Q: Which surface of the target does the binder cover?

A: The target is a thioredoxin family protein from Mycoplasmatota. The binder, an antibody Fv, covers a largely helical patch and an adjoining loop, where nonpolar side chains lie beside charged ones. All structures and binding outcomes here are computed, not measured.

Q: The target sequence is: MSTKIKETTKSGIFPAITNDKQALVVFHQKNCGACIMLEPVLEKLVEKKDVVVYKVDIHNDMEYTREVGIQGTPTILVYEFGKLVNTLVGYRSLDQLLKAL

The starting binder is: VH: EVQLVQSGAEVKKPGSSVKVSCKASGGIFRLSAISWVRQAPGQGLEWMGVILIIGDVKNYAQKFQGRVTITADESTSTAYMELSSLRSEDTAVYYCARMDVTDTSPVYWGQGTLVTVSS VL: NFMLTQPHSVSESPGKTVTISCTRSSGSIRSYAVQWYQQRPGSAPTTVIYEDDKRPSGVPDRFSGSIDSSSNSASLTISGLKTEDEADYYCQSFDNARFITVFGGGTKLTVL

Computed backbone of the complex, before any changes:
Amino acid sequence: MSTKIKETTKSGIFPAITNDKQALVVFHQKNCGACIMLEPVLEKLVEKKDVVVYKVDIHNDMEYTREVGIQGTPTILVYEFGKLVNTLVGYRSLDQLLKAL
Amino acid sequence: EVQLVQSGAEVKKPGSSVKVSCKASGGIFRLSAISWVRQAPGQGLEWMGVILIIGDVKNYAQKFQGRVTITADESTSTAYMELSSLRSEDTAVYYCARMDVTDTSPVYWGQGTLVTVSS
Amino acid sequence: NFMLTQPHSVSESPGKTVTISCTRSSGSIRSYAVQWYQQRPGSAPTTVIYEDDKRPSGVPDRFSGSIDSSSNSASLTISGLKTEDEADYYCQSFDNARFITVFGGGTKLTVL
Repeated sequence: MSTKIKETTKSGIFPAITNDKQALVVFHQKNCGACIMLEPVLEKLVEKKDVVVYKVDIHNDMEYTREVGIQGTPTILVYEFGKLVNTLVGYRSLDQLLKAL
Repeated sequence: EVQLVQSGAEVKKPGSSVKVSCKASGGIFRLSAISWVRQAPGQGLEWMGVILIIGDVKNYAQKFQGRVTITADESTSTAYMELSSLRSEDTAVYYCARMDVTDTSPVYWGQGTLVTVSS
Repeated sequence: NFMLTQPHSVSESPGKTVTISCTRSSGSIRSYAVQWYQQRPGSAPTTVIYEDDKRPSGVPDRFSGSIDSSSNSASLTISGLKTEDEADYYCQSFDNARFITVFGGGTKLTVL
């Protein structure tokens, strides 16, 4: 896993995300096929772009998951300097992620 | 360049099983989602199932649940489809198709394997 | 579950342009990438469009793909038709949430 991709919880995202030009917060879970498909896409994304990815296992931070209102995994929140600018529900290809940044 | 080479044609009796292989070259096999698709004479394309290599995640079309098994061997870059309890209506050309899960390349198709089920 | 509906057949003269539609029955056509396959008689399918509008290497630029959200459809457009374009054409989406592949029923293109 790239040093730009961090498995964490809410406390490891805020306030650090305010220093990231672009960041993704990706809610995922074990036994999620679409989440498994998304993993190599995220690795390629961080190779191409100056973006930080925070991964949150929904079972490791259920309070944050409910606070955000996650209804399915993966869910990708797009941040710019700590401000939420987009929400993507479900798998996305590399081209689709690049268009959403 | 990605190439998919399938095993040769087979003639089978009703009630038996067939196992078709699909050897991939080029690309990164671990990034593959490999689907199996069949085409009966004069008919359209019928999806049978998929395997996602990187997580060994499988799903089968409801019609084939219980009769189809899709597997893969990363060491040989080969996917397999086994269809059991064959019937005459299983006579078809069976294709493998490979998709890169990152969508950085087109879908590549194998050449097809004719399976004929007759008494 | 959703279906992809294609016209059963289309025909057009050499040198002209044809458009083959692929309409999704429920949910948005934009939810999943659309592929287009060409299958000549006796041959395996080959990809002519992937990710809605991308051409694989070796596919002529007279083949193009597009998405229309208002009609909830994808289209394959073939300009400058040649007799060698006579084939069956299939659209396809992959529901990556449920790991289900959906094919359109296929369109027979005749070049007269």

How are residues named?

A: HC and LC mark the binder's heavy and light chains, each numbered sequentially; unmarked residues are the target's. Each trial is compared with the template, the best design so far.

Q: What does HC T102V do?

A: HC T102, in CDR-H3, rests against P40, V41 and K44, hydrogen bonding to K44. Valine is predicted to improve binding greatly and enters the template. It loses that bond but adds packing and a backbone hydrogen bond with L94. A methyl probably suits these mostly nonpolar surroundings better than a hydroxyl.

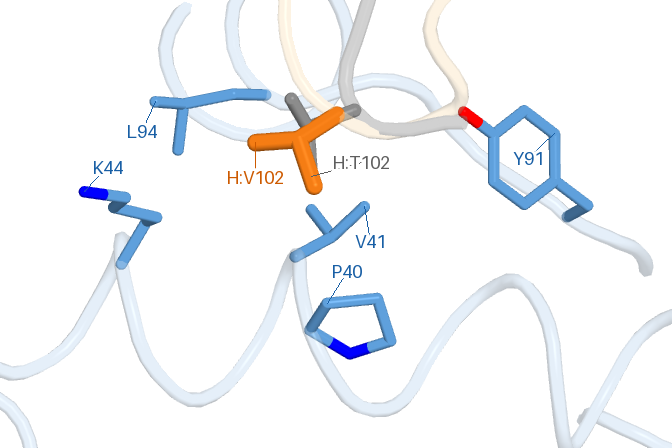
HC T102V, old side chain gray and new orange, with target residues P40, V41, K44 and L94 in blue. Only one of the repeated predictions is pictured each time, with dashes for its possible hydrogen bonds; the text goes by what most predictions agree on, which may be fewer bonds.

Q: What about HC M99L, HC V101F and HC T104N?

A: Within CDR-H3, HC M99 has no stable contact, HC V101 touches M37 and bonds through its backbone to Y91, and HC T104 meets D95. Predicted affinity decreases sharply. The phenylalanine adds packing against P40 and Y91, but CDR-L3 contacts with M37 are lost, possibly through crowding.

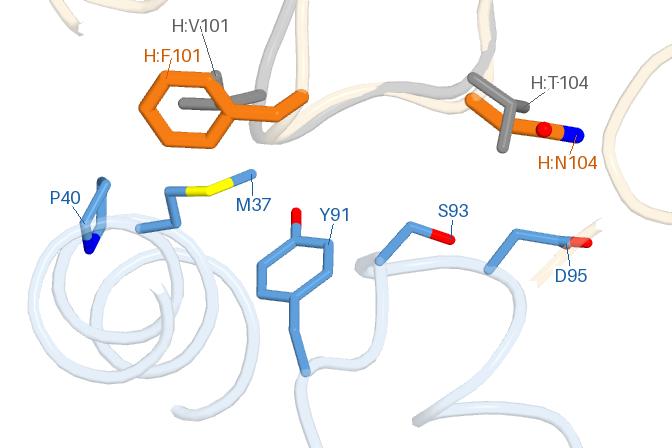
HC V101F and HC T104N with M37, P40, Y91 and D95.

Q: And HC G55F?

A: This CDR-H2 glycine grazes I36. The variant ranks far lower and cannot be placed reliably. The loop may need glycine's small size or flexibility.

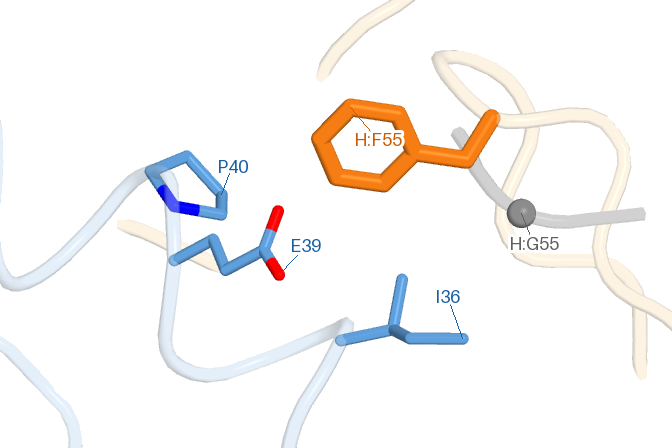
HC G55F with I36, E39 and P40.

Q: How does HC M99L fare alone?

A: The methionine has no lasting hold on the target. The substitution is predicted to impair binding. Leucine has none either, so contacts do not explain this.

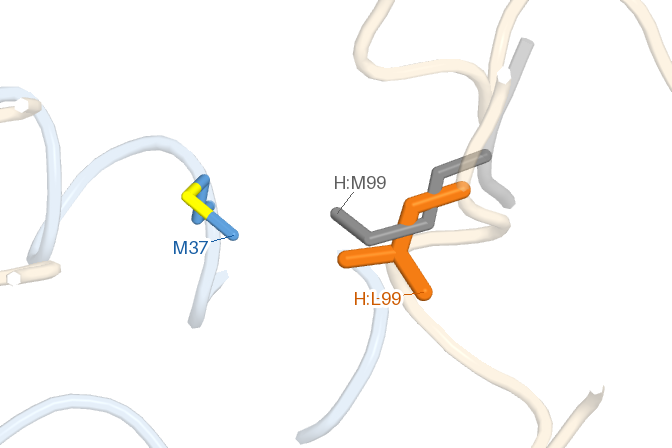
HC M99L with M37.

Q: Suppose HC G55F, HC T104N and LC N96L are combined?

A: HC G55 borders I36, HC T104 meets D95, and LC N96, in CDR-L3, lies against M37 and Y91. This trial ranks much lower. Its pose is uncertain, as with HC G55F alone, which could account for the drop.

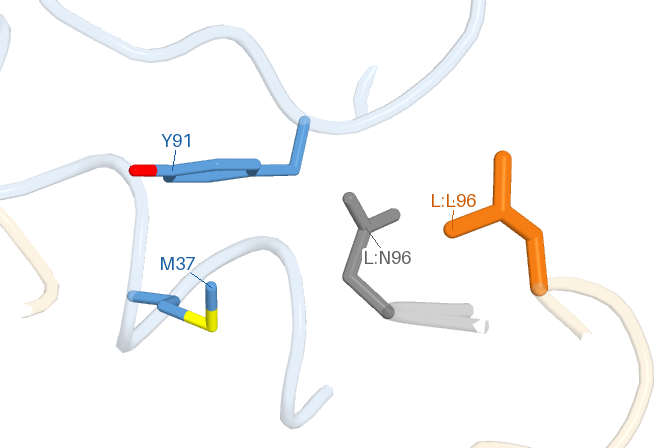
LC N96L laid onto the template's pose, with M37 and Y91.

Q: What of HC L31F, HC D103L and LC N96Y?

A: HC L31, in CDR-H1, touches P40, HC D103 skims L94, and LC N96 meets M37 and Y91. Together they are predicted to impair binding severely. HC F31 additionally reaches K44, but HC V102 stops packing against L94. The added bulk may shift the fit.

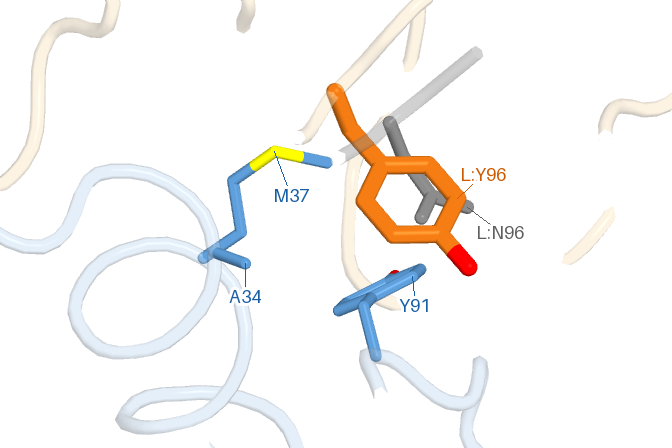
LC N96Y with A34, M37 and Y91.

Q: And HC L52I, HC V101L and HC T104V?

A: HC L52, in CDR-H2, covers I36 and M37, HC V101 engages M37 and Y91, and HC T104 meets D95. Predicted affinity decreases. HC L101 gains P40, but HC I52 loses I36, and CDR-L3 loses packing while gaining a hydrogen bond to Y91. The losses apparently outweigh the gains.

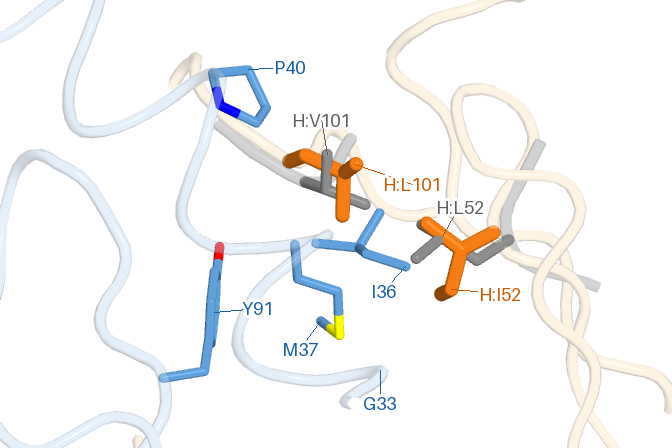
HC V101L and HC L52I with I36, M37, P40 and Y91.

Q: What happens with HC V101I, HC P106F and LC Y32L?

A: Only HC V101 has steady partners, M37 and Y91; HC P106 in CDR-H3 and LC Y32 in CDR-L1 have none. The variant ranks higher and becomes the template. HC I101 adds P40, HC D103 forms a salt bridge with K44 and a backbone bond with D95, and LC E51 hydrogen bonds to S93. These links may offset packing lost elsewhere, though no single substitution can be credited.

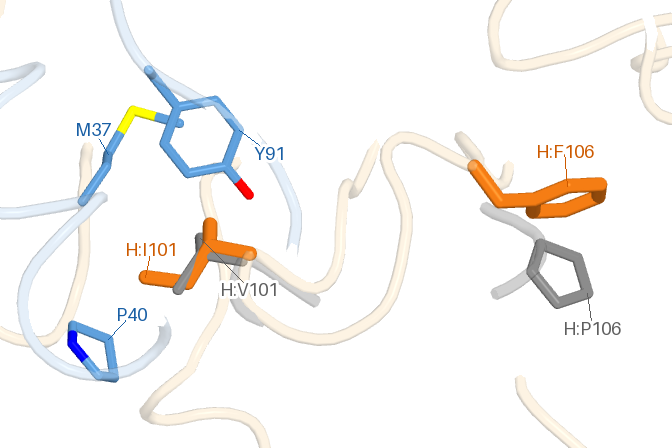
HC V101I and HC P106F with M37, P40 and Y91.

Q: What about LC A33P?

A: This CDR-L1 alanine brushes Q96. Proline is predicted to impair binding. It contacts Q96 more fully, so the cost may lie in constraining the backbone.

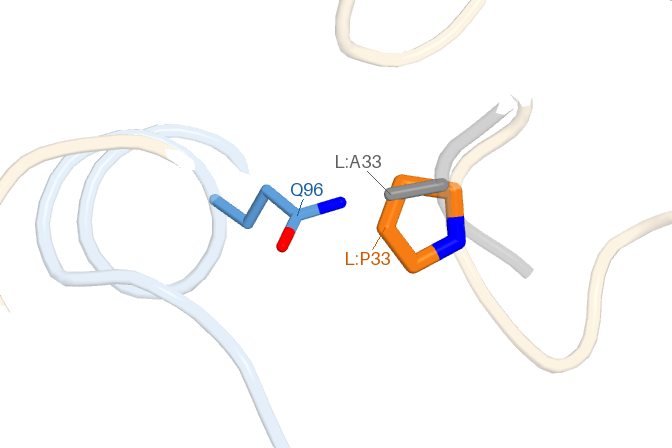
LC A33P with Q96.

Q: And HC I101L, LC S31W and LC A33Y?

A: HC I101 engages M37, P40 and Y91. In CDR-L1, LC S31 skims V89 and R92, and LC A33 skims Q96. Predicted affinity decreases steeply, with no dependable pose. Two large rings may not fit at this edge.

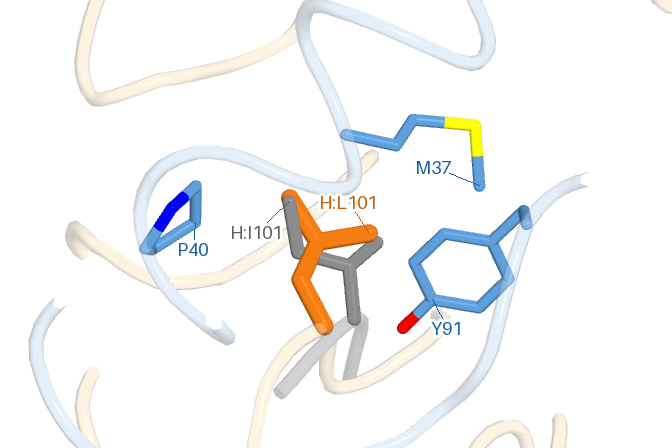
HC I101L with M37, P40 and Y91.

Q: How about LC S31E, LC E51I and LC F94Y?

A: LC S31 borders V89 and R92. LC E51, in CDR-L2, bonds to S93 and touches Q96 near the like-charged D95, while LC F94, in CDR-L3, meets M37. The combination ranks far lower. Its placement is unresolved, but losing the S93 bond or bringing a hydroxyl near M37 could contribute.

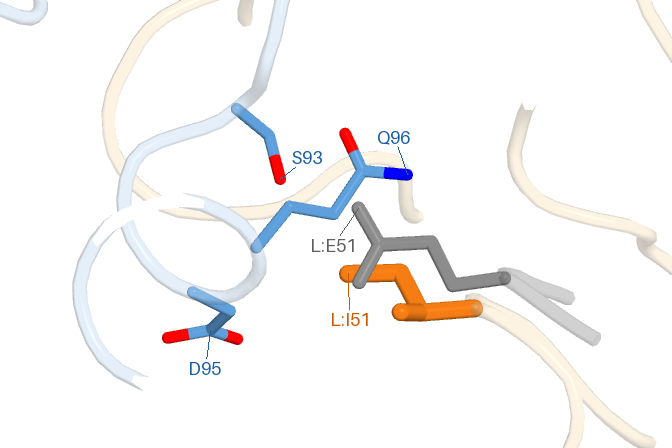
LC E51I with S93, D95 and Q96.

Q: What does HC L52Q do?

A: The leucine lies across I36 and M37. Glutamine is predicted to impair binding greatly. No trustworthy pose emerges; a polar amide probably suits these greasy neighbours poorly.

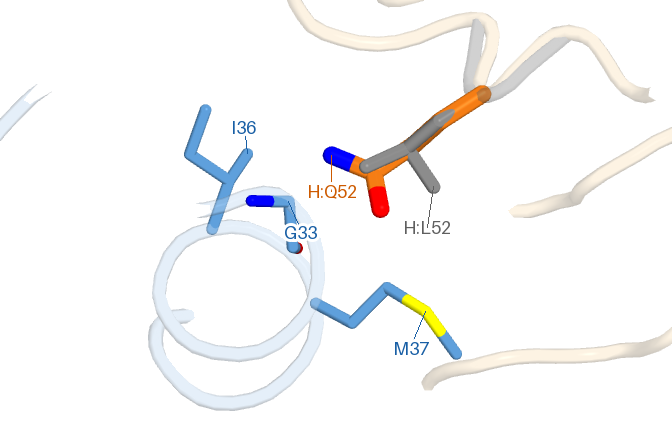
HC L52Q laid onto the template's pose, with G33, I36 and M37.

Q: And LC N96L by itself?

A: LC N96 now sits against G90 and Y91, hydrogen bonding to the Y91 backbone. Predicted affinity decreases greatly. Leucine touches M37 and Y91, but its side chain cannot make that bond, a likely cause.

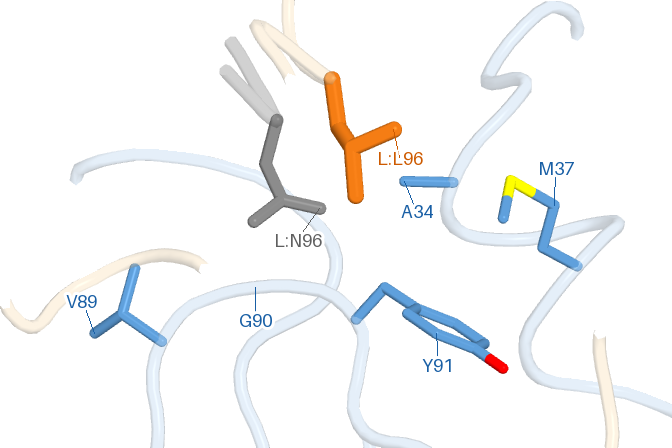
LC N96L with M37, G90 and Y91.

Q: What about HC M99L, LC S31L and LC N96Y?

A: HC M99 now touches Y91, LC S31 grazes V89 and R92, and LC N96 bonds to Y91. The trial ranks lower. Neither leucine makes lasting contact, the tyrosine packs without the hydrogen bond, and HC D103 loses its salt bridge. Any of these might matter.

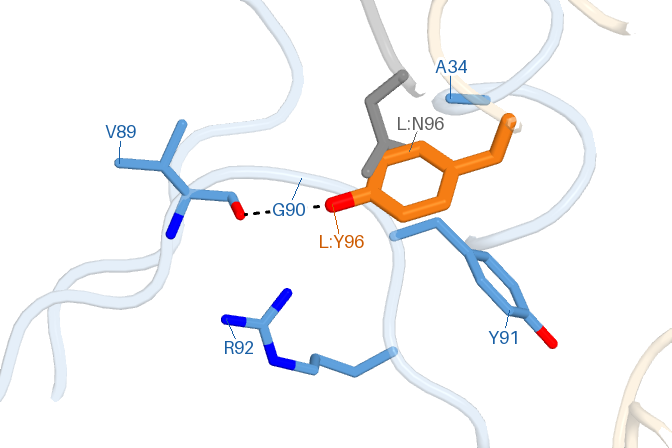
LC N96Y with V89, G90, Y91 and R92.

Q: And HC I101V, LC K54E and LC N96D?

A: HC I101 engages M37, P40 and Y91, LC K54 in CDR-L2 pairs with D95, and LC N96 meets G90 and Y91. Predicted affinity increases, and all three join the template. HC V101 gives up P40. LC E54 forms a salt bridge with K99, despite lying near D95, and LC D96 keeps the Y91 bond while adding A34. Either acid may help, but neither is tested alone.

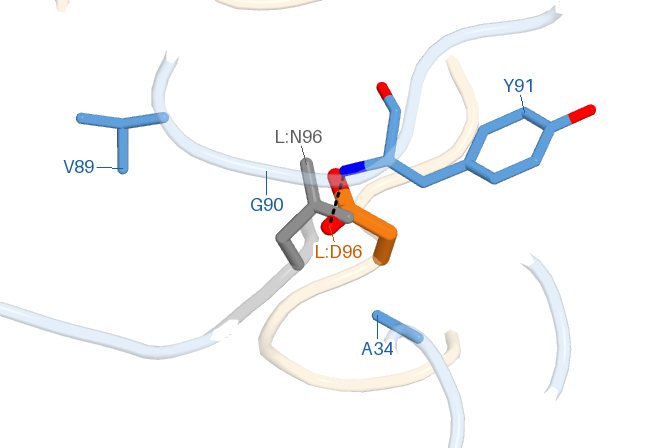
LC N96D with A34, G90 and Y91.

Q: What of HC T104N, LC A33Q and LC D96L?

A: HC T104 brushes S93 and D95, LC A33 brushes Q96, and LC D96 engages A34, G90 and Y91. This variant ranks much lower. LC Q33 settles against Q96, but LC L96 retains only packing with Y91. The missing hydrogen bond is again a plausible cause.

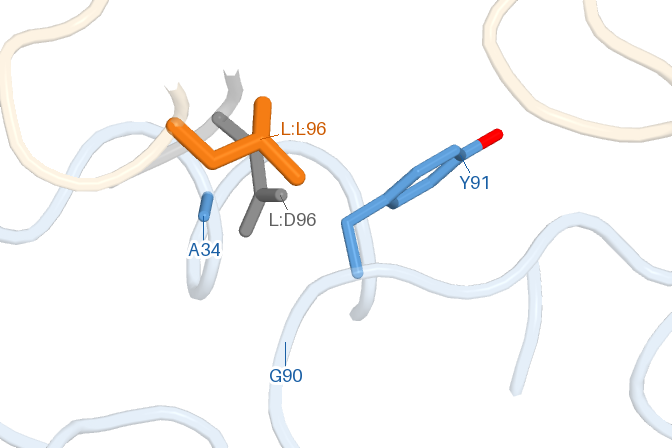
LC D96L with A34, G90 and Y91.

Q: And LC F94M?

A: The phenylalanine rests on M37. Methionine is predicted to impair binding severely. It still reaches M37, but LC D96 loses packing against Y91, suggesting that the ring braces CDR-L3.

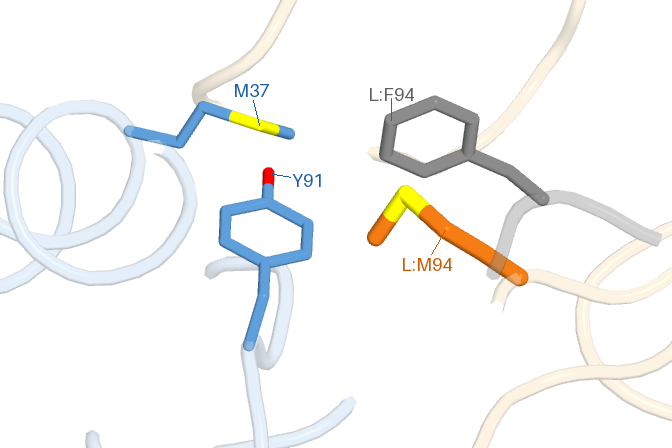
LC F94M with M37 and Y91.

Q: Which design ranks highest overall?

A: It carries HC T102V, HC P106F, LC Y32L, LC K54E and LC N96D, and ranks far higher than the start, with a confidently modelled interface. Its sequence is: VH: EVQLVQSGAEVKKPGSSVKVSCKASGGIFRLSAISWVRQAPGQGLEWMGVILIIGDVKNYAQKFQGRVTITADESTSTAYMELSSLRSEDTAVYYCARMDVVDTSFVYWGQGTLVTVSS VL: NFMLTQPHSVSESPGKTVTISCTRSSGSIRSLAVQWYQQRPGSAPTTVIYEDDERPSGVPDRFSGSIDSSSNSASLTISGLKTEDEADYYCQSFDDARFITVFGGGTKLTVL

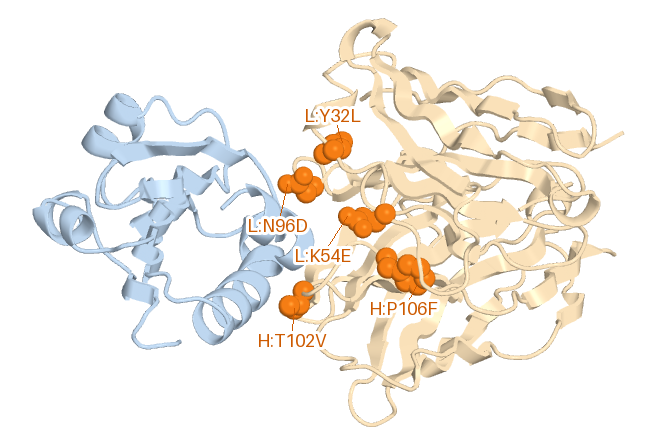
The whole complex, target pale blue and binder pale orange, with side chains that differ from the start as orange spheres.

Q: What does this target want from a binder?

A: The predictions favor nonpolar cover for I36, M37 and P40. Single substitutions support valine over threonine at HC 102, leucine over glutamine at HC 52, and phenylalanine over methionine at LC 94. HC L31, HC I54, LC F99 and valine or isoleucine at HC 101 complete that cover.

Around it, they favor polar partners, especially asparagine or aspartate at LC 96 for the Y91 backbone. HC D103 pairs with K44, LC E51 with S93 and LC E54 with K99, though their separate contributions are unknown. They disfavor leucine at LC 96 or HC 99, phenylalanine in place of HC G55, and proline at LC 33. Extra bulk alone is no reliable route to higher predicted affinity.